The target was a metalloproteinase domain-containing protein from Bdellovibrio.

Target sequence: MLMSFVFSTQAFASAFDSLNDQKLQEQALTLLEQNAASMRLTGDVRAEEKLTEILAKVQAYNDEILTRLSEGQDLENMTSAVSHTDTKCSIDQGGKSAVCNLLISYRPLGETNVRFHVDLDDAGNAVGISNTADITRGD

Starting minibinder sequence: MTPKEAIKKIYPYLKEYKKLSEEKSKKAKEKAEKTLSKIIIIAEEALKKGGEEKEMEKLEFMLNFAMNRYLRLIQ

Here is the predicted structure of the unmutated complex.
């Protein structure tokens, strides 16, 4: 997550230029969380695993971050199973939908990627989500 | 304001946000939005001034965290 000063300087400028991308990513994640209980998983799905359980681990990670930041603590030696997350959405050529990937990294190793699709309105806001999410995994 | 000073100023707002985020009321959400806005403004101003790598990284992380939570609230 954190980058060196050189990368942080370029990332800071890029973050301001890409605020709309950040907005889309958060809109998409909100739709994913709201619909997780009803979505069907495809791909590398483990028995008894549910999308709500995957997202609960991400929430626990974010809660630990907020706790540590609010207490002035560093983020080394965090206890959450998730070590990092990254979300990216790619808008299709017609501008009517986007493919989003939520990449979840775990300690000490392992990754889960949740790929899902959202529908966009004319302003580029995510206003709908497909009924499926595709799971891929890495070690 | 320097990045180091900004980080210190942001800590109490993060603590306030944490308390507000645990409440479910409309008032808590409105206060949380304002609290996050203050964090974002402080972080952005300090990042423009520049400083040591360690503080810049932490401030950028705080800014991204606050912006993500802010964007979720205004939906």
């Amino acid at each position: 997550m954190l980058m060196s000063f050189v990368f942080s300087t370029q990332a800071f400028a890029s973050a301001f230029d890409s605020l709309n991308d950040q907005k889309l990513q958060e809109q998409a994640l909100t739709l994913l969380e709201q619909n997780a209980a009803s979505m069907r998983l495809t791909g590398d799905v483990r028995a008894e695993e549910k999308l709500t359980e995957i997202l609960a681990k991400v929430q626990a990670y974010n809660d630990e971050i907020l706790t540590r930041l609010s207490e002035g603590q560093d983020l080394e030696n965090m206890t959450s199973a998730v070590s990092h997350t990254d979300t990216k959405c790619s808008i299709d050529q017609g501008g009517k939908s986007a493919v989003c990937n939520l990449l979840i990294s775990y300690r000490p190793l392992g990754e889960t990627n949740v790929r899902f699709h959202v529908d966009l309105d004319d302003a580029g806001n995510a206003v709908g989500i497909s009924n499926t999410a595709d799971i891929t995994r890495g070690d | 304001m320097t990045p180091k000073e900004a980080i210190k100023k942001i800590y109490p707002y993060l603590k306030e946000y944490k308390k507000l985020s645990e409440e479910k009321s409309k008032k808590a959400k409105e206060k949380a939005e304002k609290t996050l806005s203050k964090i974002i403004i402080i972080a952005e101003e300090a990042l423009k001034k520049g400083g040591e790598e360690k503080e810049m990284e932490k401030l950028e992380f705080m800014l991204n965290f606050a912006m993500n939570r802010y964007l979720r609230l205004i939906q």

All structures, and every judgment of whether a swap strengthened, weakened or preserved binding, were computed rather than measured.

Upon the swap L71F in the binder's third helix, the complex was predicted to form less readily. Leucine had rested against Q22, K23 and E26 on a target helix, whereas the phenylalanine variant could not be placed reliably on the target. The rigid ring may have been too bulky for that spot, and the starting design remained the running best.

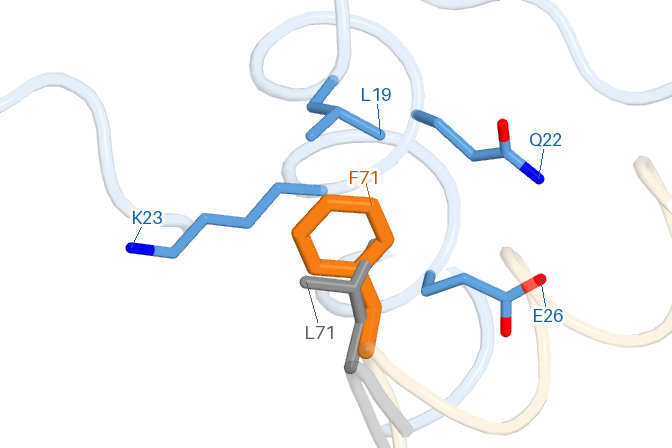
Binder swap L71F beside target L19, Q22, K23 and E26, with the old side chain gray, the new one orange and target residues blue. Only one of the repeated predictions is pictured each time, with dashes for its possible hydrogen bonds; some don't hold up in repeat predictions, and the text doesn't count them.

The next variant carried N68R, also in the third helix, and the prediction was greatly enhanced binding. Asparagine had hydrogen-bonded to target Q22 and touched E26. Arginine lay against both without that bond, and binder Q75 lost its hydrogen bond to the target E26 backbone. A long, positive side chain beside an acidic residue plausibly outweighed these losses. This variant became the running best.

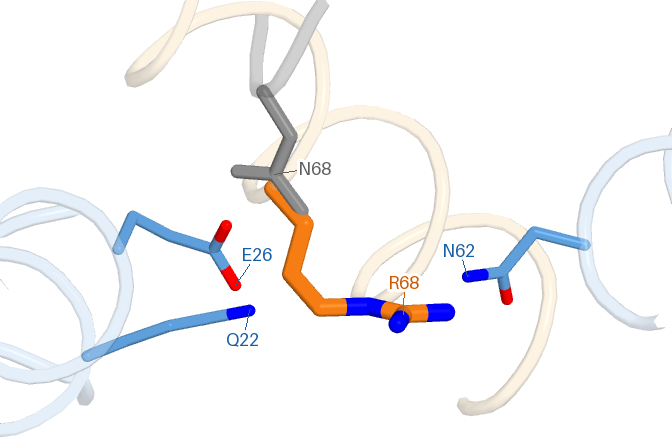
Binder swap N68R with target Q22, E26 and N62.

K15P, in the first helix, likely made a far poorer binder than the running best. Proline touched target S70 as lysine had, but the binder shifted. Its Y17, K18 and F61 parted from target L66, T67 and L75 respectively, while its second helix met target A11, S18 and L19. Proline lacks the backbone hydrogen that helical bonding requires, so a distorted helix was a probable cause.

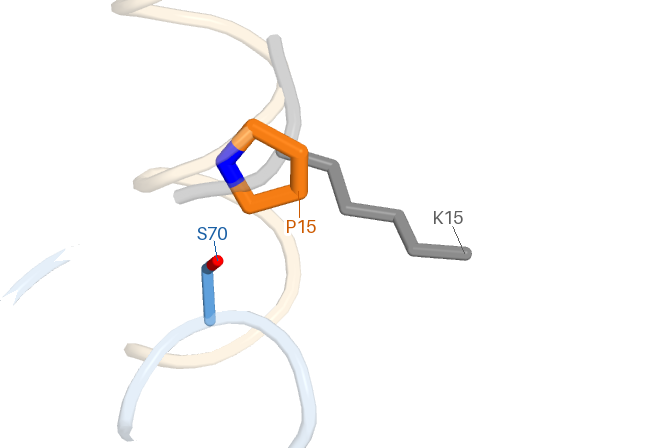
Binder swap K15P beside target S70.

Y11F, in the first helix, left the binder's predicted hold on the target about as it was. Phenylalanine kept tyrosine's contact with target G72 and added E71. Elsewhere, binder E45 met target F7 and A11, and binder Q75 regained its backbone bond to target E26. The tyrosine hydroxyl appeared dispensable, but the swap was not kept.

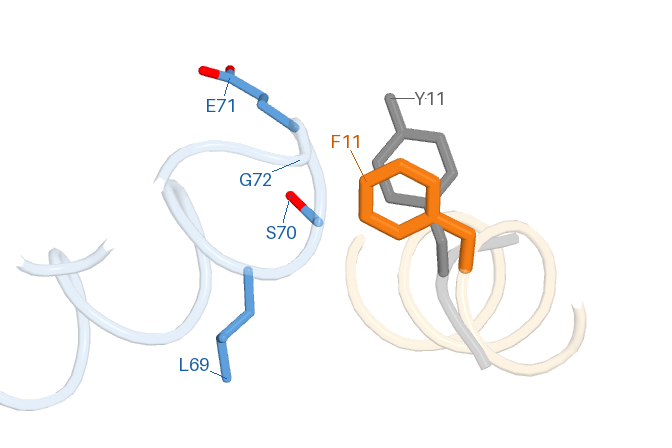
Binder swap Y11F with target L69, S70, E71 and G72.

With E45Y in the second helix, the complex was expected to form less readily. Glutamate had no consistent partner in the running best, while tyrosine reached F7 in a target loop. Pairing aromatic side chains is often favorable, so the contacts did not explain the decline. Glutamate stayed.

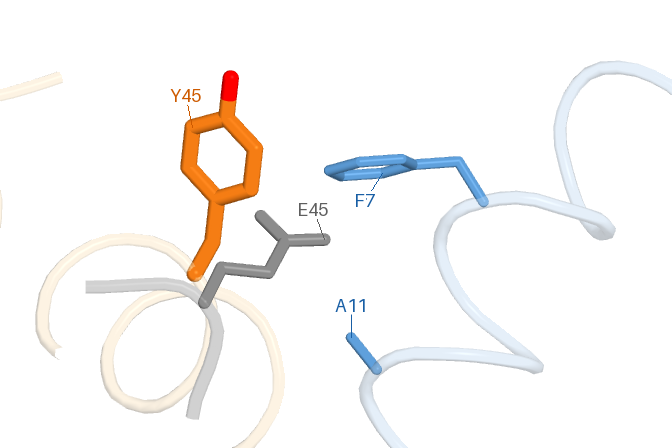
Binder swap E45Y near target F7 and A11.

For K18T, in the first helix, the prediction was sharply reduced binding. Lysine had stretched across target L66, T67 and S70, but threonine made no lasting contact. The binder shifted, and its Y17, F61 and F65 lost target L66, L75 and I65 respectively. New contacts from binder L14 and E44 did not compensate. Threonine was probably too short for this surface, and its branching also suits helices poorly.

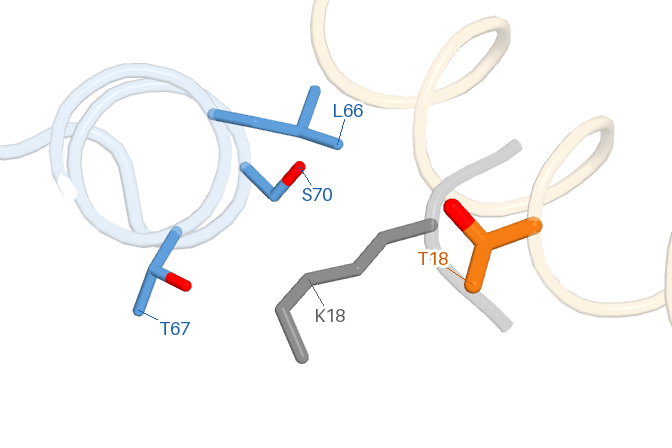
Binder swap K18T with target L66, T67 and S70.

K18R, at the same position, gave a binder predicted to be on par with the running best. Arginine preserved the contacts with target L66 and T67, hydrogen-bonded to S70 and formed a salt bridge with E71. Either long, positive side chain seemed adequate, perhaps because added polar bonds must repay the cost of displacing water. Lysine was retained.

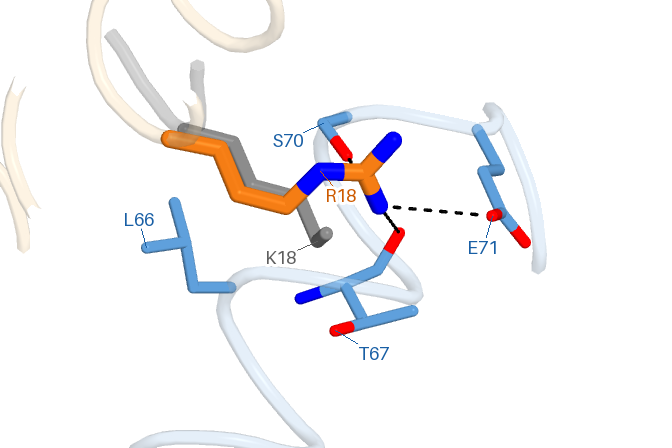
Binder swap K18R with target L66, T67, S70 and E71.

F61Y, in the third helix, loosened the modelled hold relative to the running best. Phenylalanine had nestled among target I65, L69 and L75. Tyrosine kept I65 and L75 but lost L69, although binder Q75 recovered its bond to the target E26 backbone. The added hydroxyl was probably ill suited to a hydrophobic patch, whose side chains offered it no hydrogen-bond partner.

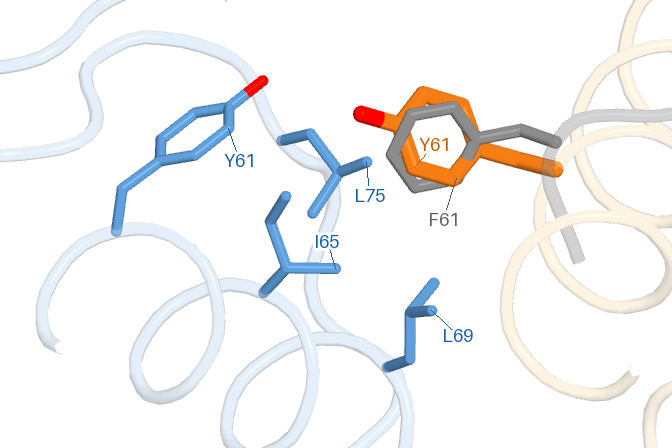
Binder swap F61Y among the target's own Y61, I65, L69 and L75.

After L14T in the first helix, the complex was predicted to form about as readily. Threonine touched target L69 and S70 just as leucine had, while binder M67 lost a contact with target F16. The position apparently tolerated a smaller, more polar residue that still reached the same partners. The running best kept leucine.

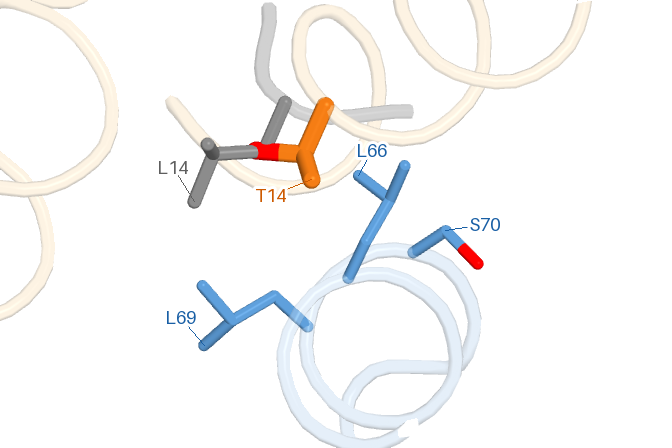
Binder swap L14T beside target L66, L69 and S70.

The predicted effect of R68Y, in the third helix, was reduced binding. Arginine had lain along target Q22 and E26; tyrosine kept E26 and hydrogen-bonded to target N62. Binder R69 gained a bond to the target N62 backbone and a salt bridge with D63. However, binder R72 lost its salt bridge to target E26, and binder M67 and L71 lost target F16 and K23 respectively. A flexible, positive residue again seemed the better match near target E26, and arginine stayed.

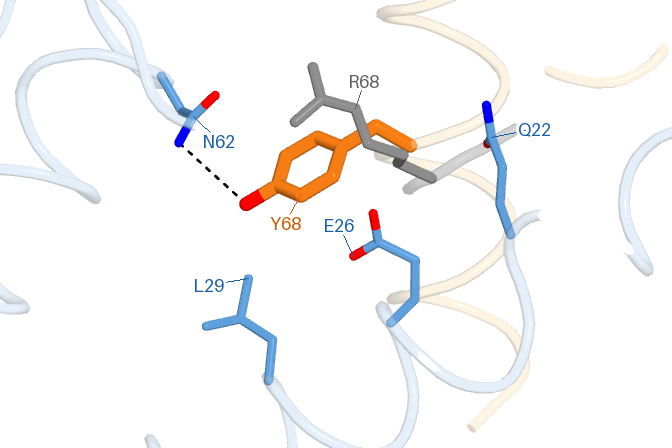
Binder swap R68Y with target Q22, E26, L29 and N62.

K18N, in the first helix, was expected to make a much poorer binder than the running best. Where lysine had covered target L66, T67 and S70, asparagine only grazed L66 and S70. Binder M62 gained target L69, while binder L71 lost target Q22. Together with the threonine and arginine variants, this suggested that position 18 needed length, positive charge or both.

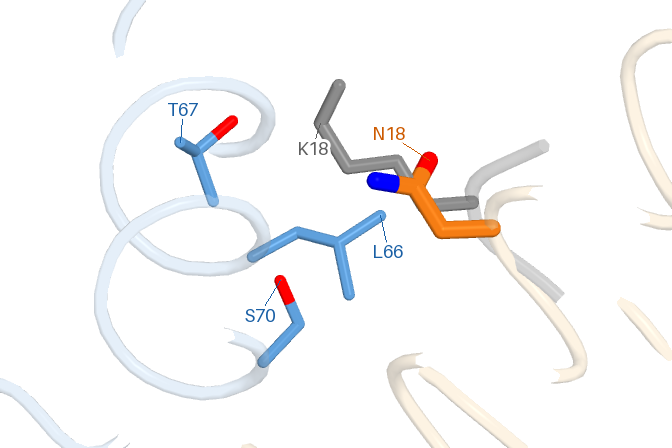
Binder swap K18N with target L66, T67 and S70.

E44L, in the second helix, left the computed hold essentially unchanged. Glutamate had touched target A15, whereas leucine met target F5 in a shifted complex, and binder M67 lost target F16. One hydrophobic contact may simply have been traded for another. The swap was not carried forward.

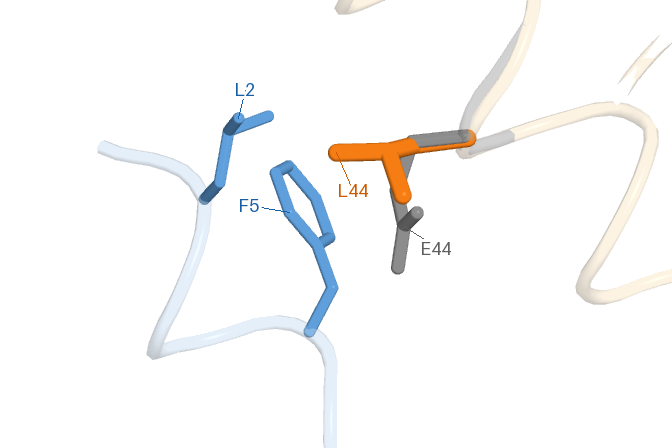
Binder swap E44L near target L2 and F5, with the old binder laid onto the new pose.

Upon K48F, also in the second helix, the modelled complex formed more readily. Lysine had lacked a regular partner, while phenylalanine reached target A11 and the binder settled differently. Binder N64 took over from M67 against target F16, and binder R68 gained a salt bridge with target D17 and a hydrogen bond to Q25. The benefit may have owed as much to this repositioning as to the ring's own contact. K48F joined N68R in the running best.

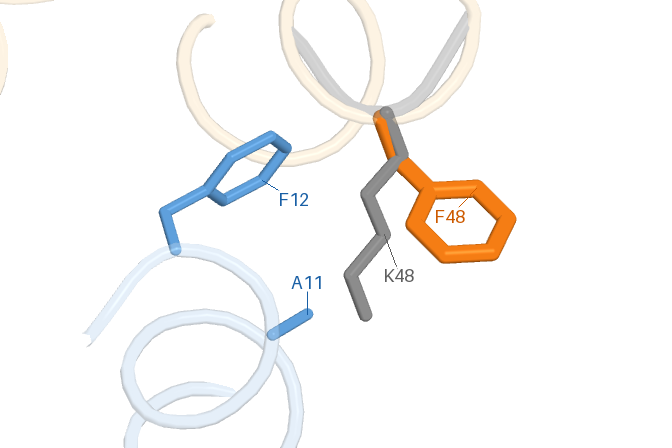
Binder swap K48F near target A11 and F12, with the old binder laid onto the new pose.

For L14F, in the first helix, the prediction was enhanced binding. Leucine had touched target L69 and S70, and phenylalanine touched only L69. Binder Y11 and M62 also closed around that target leucine, as binder F61 drew away. Since threonine had earlier matched leucine here, the gain plausibly came from the broad ring reorganizing the local packing. The swap entered the running best.

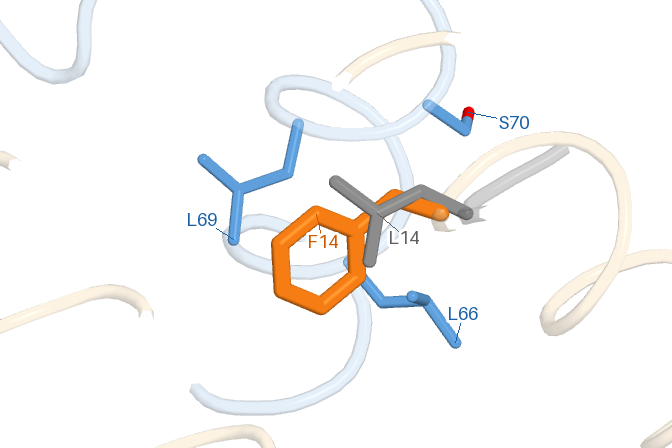
Binder swap L14F with target L66, L69 and S70.

Y70R, in the third helix, yielded a binder likely on par with the running best. Neither tyrosine nor arginine engaged the target persistently, which probably explained why exchanging a ring for a charge mattered so little. Tyrosine remained.

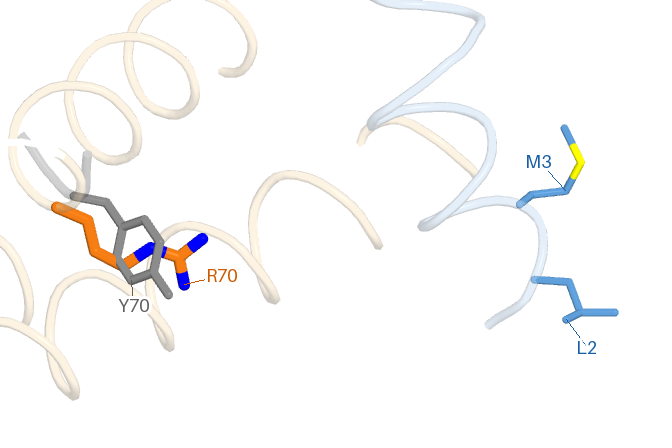
Binder swap Y70R with target L2 and M3.

F14Y, in the first helix, left the predicted hold much as in the running best. Tyrosine preserved phenylalanine's contact with target L69 and also reached L66. Unlike binder position 61, this site accommodated a hydroxyl, suggesting that the shared ring was the useful feature. Phenylalanine was retained.

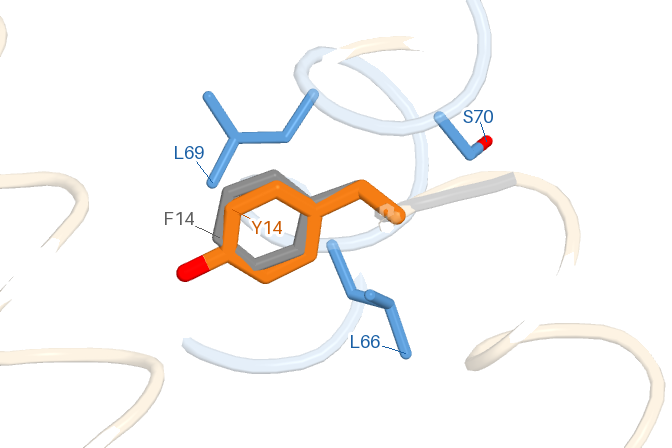
Binder swap F14Y with target L66, L69 and S70.

With I41E in the second helix, the complex was expected to form about as readily as before. Neither isoleucine nor glutamate maintained contact with the target, so the added charge presumably had little to act on. The swap was not kept.

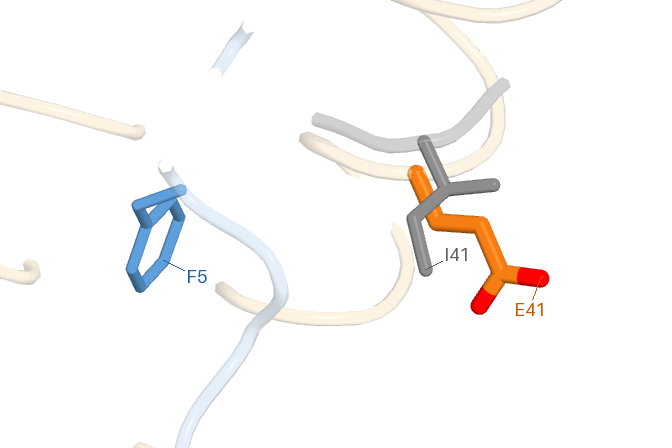
Binder swap I41E with target F5.

The best design overall combined N68R, K48F and L14F, and was predicted to bind far better than the start.

Final sequence: MTPKEAIKKIYPYFKEYKKLSEEKSKKAKEKAEKTLSKIIIIAEEALFKGGEEKEMEKLEFMLNFAMRRYLRLIQ

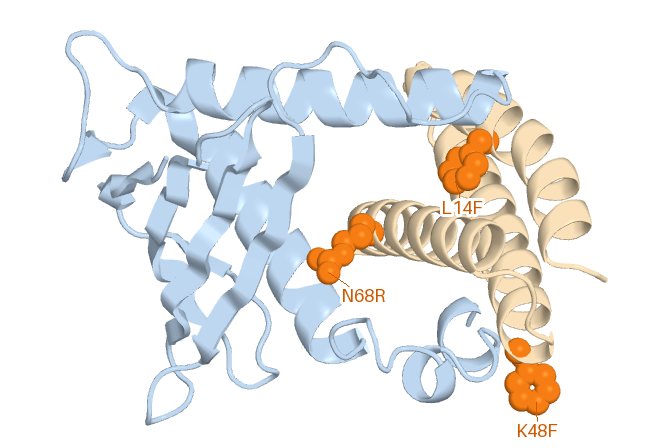
The whole final complex, with the target pale blue, the binder pale orange and the side chains that differ from the start as orange spheres.

The predictions favored a binder whose first and third helices covered two chemically different regions. Around hydrophobic target I65, L66, L69 and L75, the contact came from binder Y11, F14, Y17, F61, M62 and F65. Phenylalanine or tyrosine served at positions 11 and 14, while position 61 did better with phenylalanine. Alongside them, position 18 called for a long, positive lysine or arginine across target L66, T67 and S70.

In the more polar region, the predictions favored arginine at binder position 68, which ended in salt bridges with target D17 and E26, beside binder R72 paired with target E26 and E33. Leucine suited position 71, and binder Q75 hydrogen-bonded to target T30. Nearby, binder E60, L63 and N64 gathered around target F16. Phenylalanine was also favored at position 48, possibly for its effect on the binder's placement, since its own contact did not persist in the final model.

The changes to avoid, by these predictions, were proline at binder position 15, short neutral residues at 18, tyrosine at 45, 61 or 68, and phenylalanine at 71. Added contacts alone were a poor guide, as several variants gained them with no improvement in predicted binding.